Q: What chemical problem does this site on a hymenopteran peptidoglycan-recognition protein pose?

A: Its loops and helices mix greasy side chains with polar ones. A binder has to cover the former without stranding the latter, which give up hydrogen bonds to water when buried. All structures and outcomes here are computed predictions, not assay measurements.

Q: The target sequence is: MQKLIFIIFFLFQSYIVGGDENCSEIIKRNEWTNVQAKNINYLIIPIPYVIIHHTVSLECNSKDTCISNIENIRSYHMDTLNWHDIGYSFLIGGDGNIYEGCGWNHEGAHTYGYNKKSISIAFIGNFQNKSASNKMLNAAHKLILCGKSKGILREDVRVIGGKQVIATLSPGFELYKQIQNWPEWVSTP

The starting minibinder, 63 residues long, is: MPSLAELLKFAKATAATGSIEKIEKAIEILKQIREERTDREDKIFIWHLIVYLKKALKKAKAA

Folding the sequences together gives this model.
Amino acid sequence: MQKLIFIIFFLFQSYIVGGDENCSEIIKRNEWTNVQAKNINYLIIPIPYVIIHHTVSLECNSKDTCISNIENIRSYHMDTLNWHDIGYSFLIGGDGNIYEGCGWNHEGAHTYGYNKKSISIAFIGNFQNKSASNKMLNAAHKLILCGKSKGILREDVRVIGGKQVIATLSPGFELYKQIQNWPEWVSTP
Amino acid sequence: MPSLAELLKFAKATAATGSIEKIEKAIEILKQIREERTDREDKIFIWHLIVYLKKALKKAKAA
Repeated sequence: MQKLIFIIFFLFQSYIVGGDENCSEIIKRNEWTNVQAKNINYLIIPIPYVIIHHTVSLECNSKDTCISNIENIRSYHMDTLNWHDIGYSFLIGGDGNIYEGCGWNHEGAHTYGYNKKSISIAFIGNFQNKSASNKMLNAAHKLILCGKSKGILREDVRVIGGKQVIATLSPGFELYKQIQNWPEWVSTP
Repeated sequence: MPSLAELLKFAKATAATGSIEKIEKAIEILKQIREERTDREDKIFIWHLIVYLKKALKKAKAA
């Protein structure tokens, strides 16, 4: 009787603490590159901002093509621009996968004046004249909910597009309209 | 001045030829077009097209 009650309690706890419901599997950095960051500066958790960007690159619709695109972005940032790492914290492929860039609590290079107090989510593609798919939008929003549930992002985290705080078109006109439907999106950063 | 959509079509059509000579010429054409652009996002997109063609060139040379 006591062992059965303990087993039921254990199963009940596992069911209740299904905290991975919003935490989609993230394709880790070491799955798409062997190149390490040149340097790492850490963010203070919980992080108050999420900044949405687009990469202004070719779209990708498979894991293989998305990995190839992300490696191109990494090389541009690290090898051409001599940055310490890929500038984006996470990237969203047209395949609906979430790719780790520089990650959760490492300072990125994506939004001047915000890099120390934000993560970025970059949609792979150019969304100035084309909407992101629901698959991509859902993946990005699930990542935000995951960050909140883990306490990495503030519960009241403020989601903004890059164009709200720097001189850029990013995340592109069409995607910028789409992110305004998220409850975390704010008009005043 | 060609649109980014026209340049993408050009790059994809050129890659599809598998011709080392055509791909090399297209890379030089895109570098010249990129240099003439003033829009930052145009320059970034064209840079990605050049990288796409460089990968196609490597594949064509390996065949």

What does L4V, in the binder's first helix, do?

A: It is computed to be neutral. The starting design has no reliably predicted position on the target, and shortening Leu4 to valine does not give it one. The replacement is dropped.

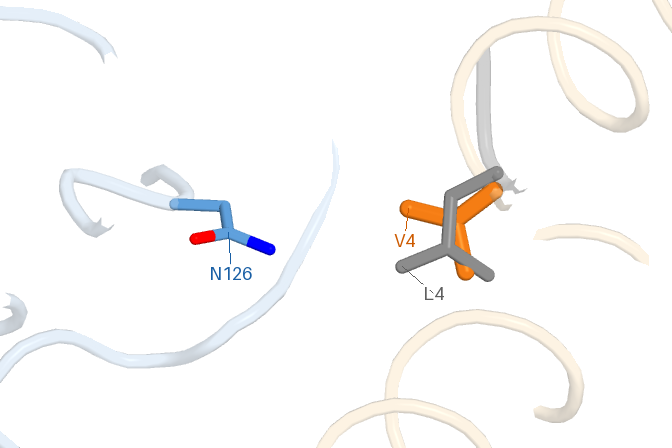
L4V near target Asn126, with the old side chain gray, the new one orange and the target blue. In every panel, a dashed line is a polar contact in that particular model; the text goes by what most predictions agree on, which may be fewer bonds.

Q: And F45Y, in the third helix?

A: Again, there is essentially no computed change. With or without the added hydroxyl, the binder's placement is uncertain, so the starting design stays.

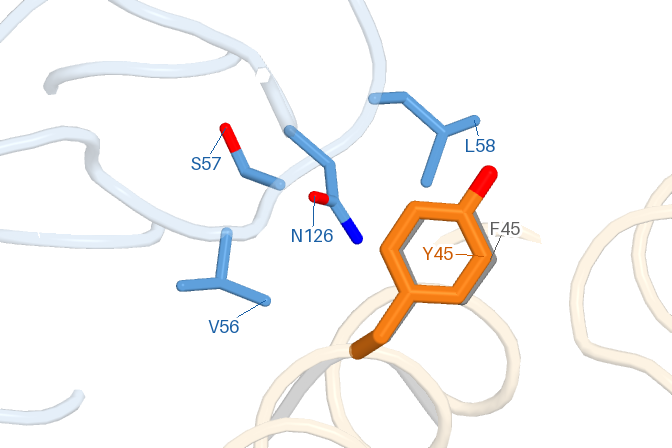
F45Y with target Val56, Ser57, Leu58 and Asn126.

Q: What about W47M/V51Y/K55H, along that same helix?

A: That combination is computed to be unfavorable and is set aside. It removes a ring at one position and adds rings at the others, but neither design is placed reliably enough for contacts to explain the loss.

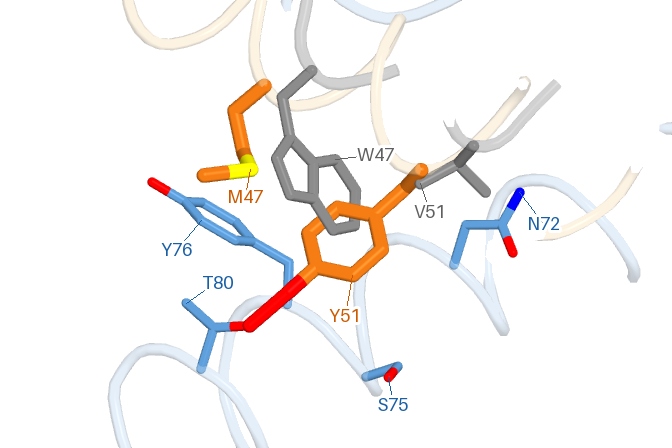
V51Y and W47M with target Asn72, Ser75, Tyr76 and Thr80.

Q: How does W47Y fare alone?

A: It is computed to be favorable, giving the best design so far. Where the Trp47 binder has no dependable placement, this one settles onto the site, with Tyr47 lying against target Tyr76 and hydrogen bonding to target Thr80. Tyrosine plausibly suits the spot by offering a ring to the aromatic neighbor and a hydroxyl to the polar one.

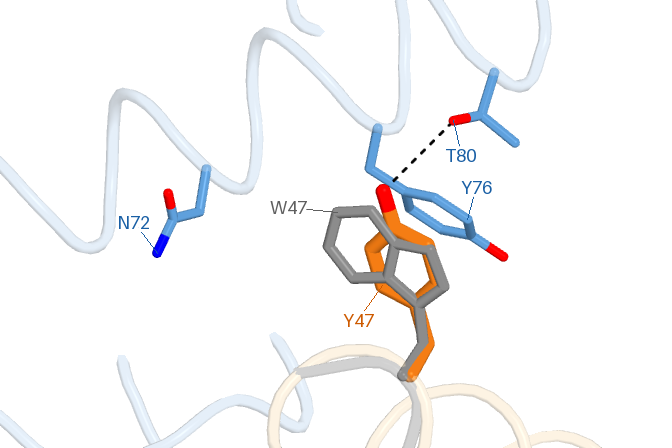
W47Y with target Asn72, Tyr76 and Thr80.

Q: Keeping Tyr47, what happens with F45L?

A: The effect is computed to be strongly unfavorable. Binder Phe45 rests on Val56 and Ser57 in a target loop, and with leucine the whole placement becomes uncertain. Leucine is also hydrophobic, so the ring's broad, flat shape probably matters. Phe45 stays.

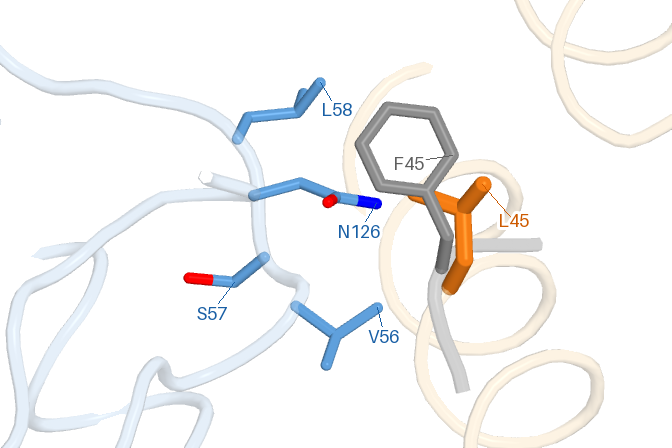
F45L with target Val56, Ser57, Leu58 and Asn126.

Q: And R40S, at the start of the third helix?

A: It comes out about level and is not kept. Neither arginine nor serine makes a lasting contact with the target here, which may be why losing the charge matters so little.

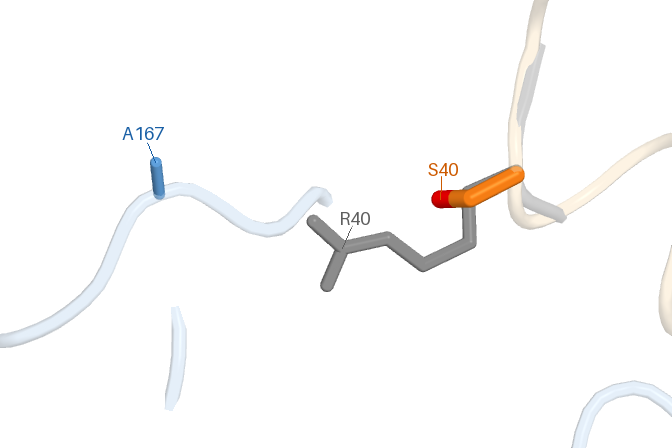
R40S near target Ala167.

Q: What does D39M/L49W/Y52W do?

A: This design is computed to be highly unfavorable and is discarded. Binder Asp39, in a loop, has no stable target contact, but Leu49 and Tyr52 on the third helix both lean on target Leu58. After the replacements, no binding arrangement is predicted with confidence. The tryptophans may crowd that leucine, though no single replacement can be blamed.

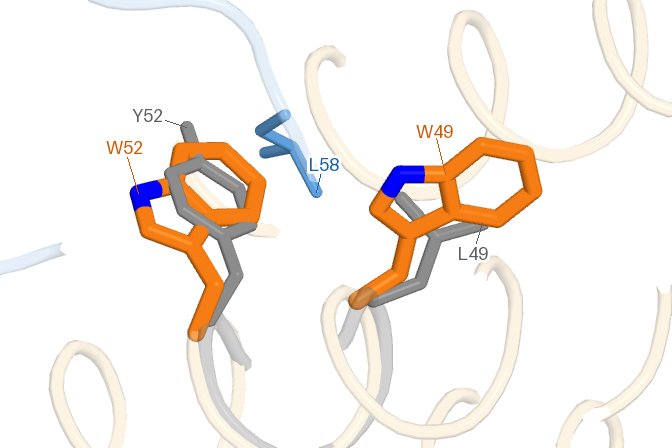
L49W and Y52W with target Leu58, the variant overlaid on the earlier design's pose.

Q: How about E35K/D39E/F45Y?

A: Together they are computed to be favorable, and all carry forward. Binder positions 35, in the second helix, and 39 hold no steady contact before or after. Tyr45 keeps phenylalanine's contacts with target Val56 and Ser57 and also reaches target Leu58 and Asn126. That wider coverage may help, but it cannot be separated from the other replacements, including the charge reversal. F45Y alone is neutral in the starting design, which lacks Tyr47.

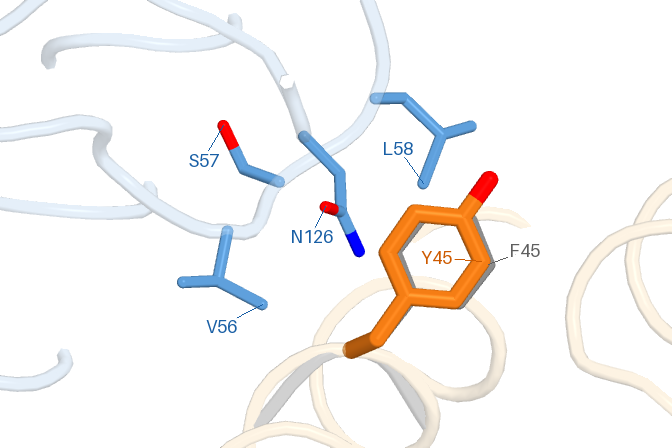
F45Y beside target Val56, Ser57, Leu58 and Asn126.

Q: What comes of V51H, in the third helix?

A: Histidine is computed to be unfavorable, so valine stays. Binder Val51 sits against target Asn72. His51 keeps that contact and adds a hydrogen bond to it, but elsewhere binder Glu41 loses its packing against target His54. The larger side chain may shift the helix, costing more than the new bond returns.

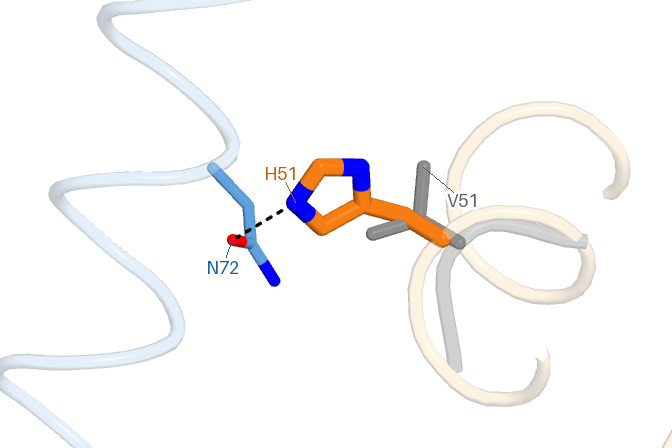
V51H with target Asn72.

Q: And F10Y/K12E/H48F?

A: This set is computed to be favorable and becomes the best design so far. Positions 10 and 12, in the binder's first helix, have no persistent target contact in either form. On the third helix, His48 touches target Ser57 and Ile73, while Phe48 also meets target Asn72 and Tyr76. A larger, nonpolar ring probably fits better beside isoleucine and tyrosine, although its contribution is not isolated.

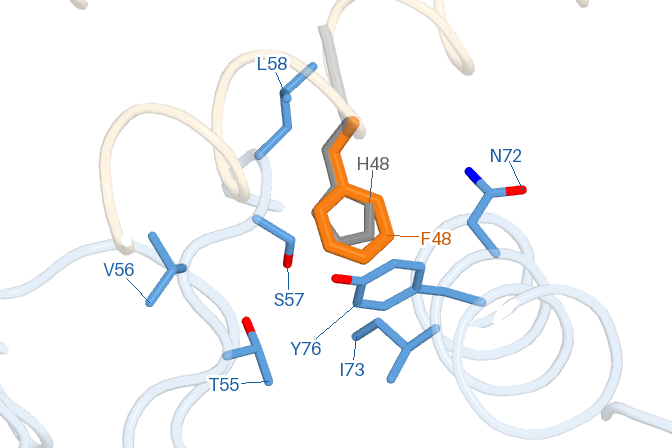
H48F with target Thr55, Val56, Ser57, Leu58, Asn72, Ile73 and Tyr76.

Q: From there, what does Y45I do?

A: It is computed to be very unfavorable, and Tyr45 stays. In the best design so far, that tyrosine spans target Val56, Ser57 and Leu58, whereas the isoleucine design has no trustworthy placement. As with leucine, a branched aliphatic side chain seems a poor substitute for a ring across this loop.

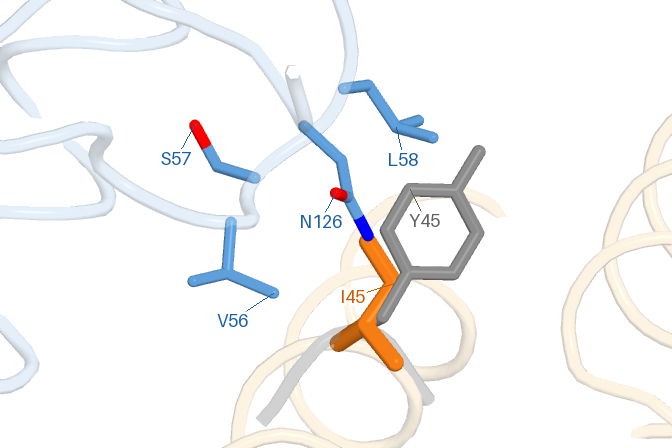
Y45I with target Val56, Ser57, Leu58 and Asn126.

Q: What about E41K/Y45Q/Y52R, all on the third helix?

A: The result is computed to be sharply unfavorable, and none is kept. Binder Glu41 hydrogen bonds to target His54 and nestles against His54, Val56 and Leu169. Binder Tyr45 covers the target loop, and Tyr52 meets its Leu58. None of the new side chains holds a steady contact, and the binder sits differently. Reversing a charge and trading rings for flexible polar chains could each contribute.

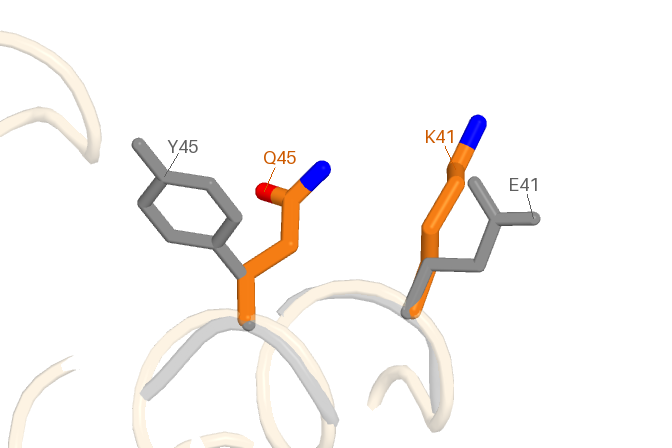
E41K and Y45Q, with the old binder overlaid on the new pose and no target residue near enough to draw.

Q: How does Y45F/Y47M/V51L compare?

A: By a wide margin, it is computed to be unfavorable, so it is dropped. Binder Phe45 keeps target Val56 and Ser57 but loses Leu58. Met47 still touches target Tyr76 but lacks the hydrogen bond to Thr80, and Leu51 meets target Asn72 as valine does.

There are gains too: binder Phe48 reaches target Val56, while binder Lys55 hydrogen bonds to the backbone of target Ser68 and rests against Asn72. These apparently fail to make up for what the tyrosines provide, though the larger residue at 51 may share the blame.

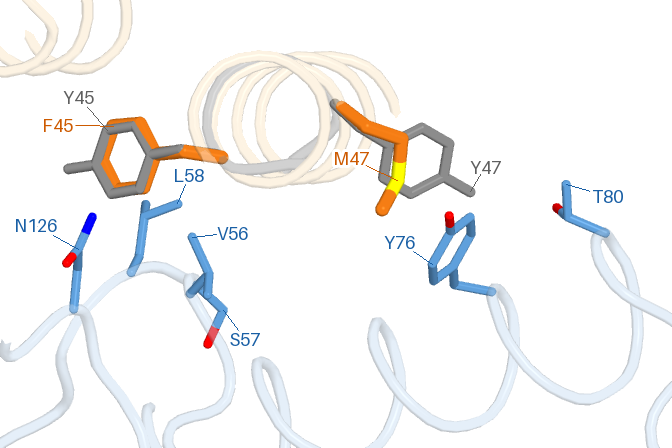
Y45F and Y47M with target Val56, Ser57, Leu58, Tyr76, Thr80 and Asn126.

Q: And Y47M/F48W/V51N?

A: This too is computed to be strongly unfavorable and is not adopted. Beforehand, binder Tyr47 engages target Tyr76 and Thr80, Phe48 lies among target Ser57, Asn72, Ile73 and Tyr76, and Val51 touches target Asn72. Afterward, the binder cannot be placed with confidence. A lost hydroxyl, an oversized ring and a polar group replacing valine are all possible causes.

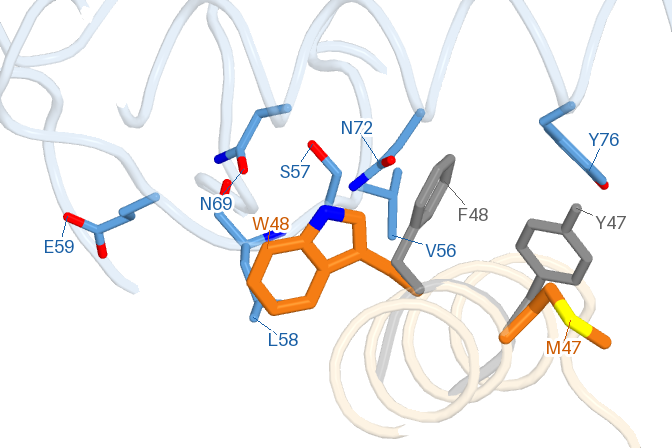
F48W and Y47M overlaid on the earlier design's pose, with target residues including Val56, Ser57, Asn72 and Tyr76.

Q: What does R40H/I44V/V51N give?

A: A design that is computed to be unfavorable, so the best design so far stands. Binder Arg40 only grazes target Thr168, and His40 makes no lasting contact. Ile44, on the third helix, touches target Val56, as does the smaller Val44. Asn51 loses valine's contact with target Asn72. Thinner packing may explain the decline, but the replacements cannot be judged separately.

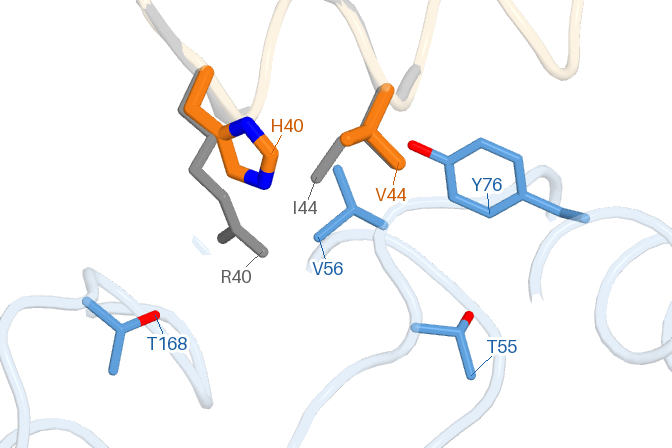
I44V and R40H with target Thr55, Val56, Tyr76 and Thr168.

Q: Which design is best overall?

A: The one carrying F10Y/K12E/E35K/D39E/F45Y/W47Y/H48F. It is computed to be far more favorable than the start, and its interface is predicted with confidence.

Its sequence is: MPSLAELLKYAEATAATGSIEKIEKAIEILKQIRKERTEREDKIYIYFLIVYLKKALKKAKAA

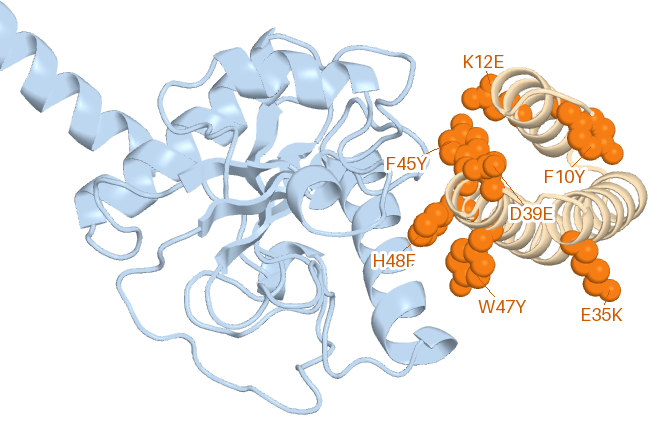
The whole final complex, with the target pale blue, the binder pale orange and side chains that differ from the start as orange spheres.

Q: So what does this target want from a binder?

A: The predictions favor an interface carried by the binder's third helix, with an aromatic center. That means tyrosine at 45 across target Val56, Ser57 and Leu58, tyrosine at 47 to meet target Tyr76 and hydrogen bond to Thr80, and phenylalanine at 48 among target Ser57, Asn72, Ile73 and Tyr76.

Around those rings, binder Ile44 covers target Val56, compact Val51 fits against target Asn72, and Leu49 and Tyr52 join Leu8 from the first helix around target Leu58. Polar side chains flank this patch, with binder Glu41 hydrogen bonding to target His54 and binder Lys55 to target Ser68 and Asn72. Apart from Val51, these supporting residues are never replaced alone, so their requirements are less certain.

The predictions argue most clearly against leucine or isoleucine at 45 and histidine at 51. On the weaker evidence of combined replacements, they also discourage methionine at 47, tryptophan at 48, 49 or 52, a positive charge at 41, and flexible polar side chains at 45, 51 or 52.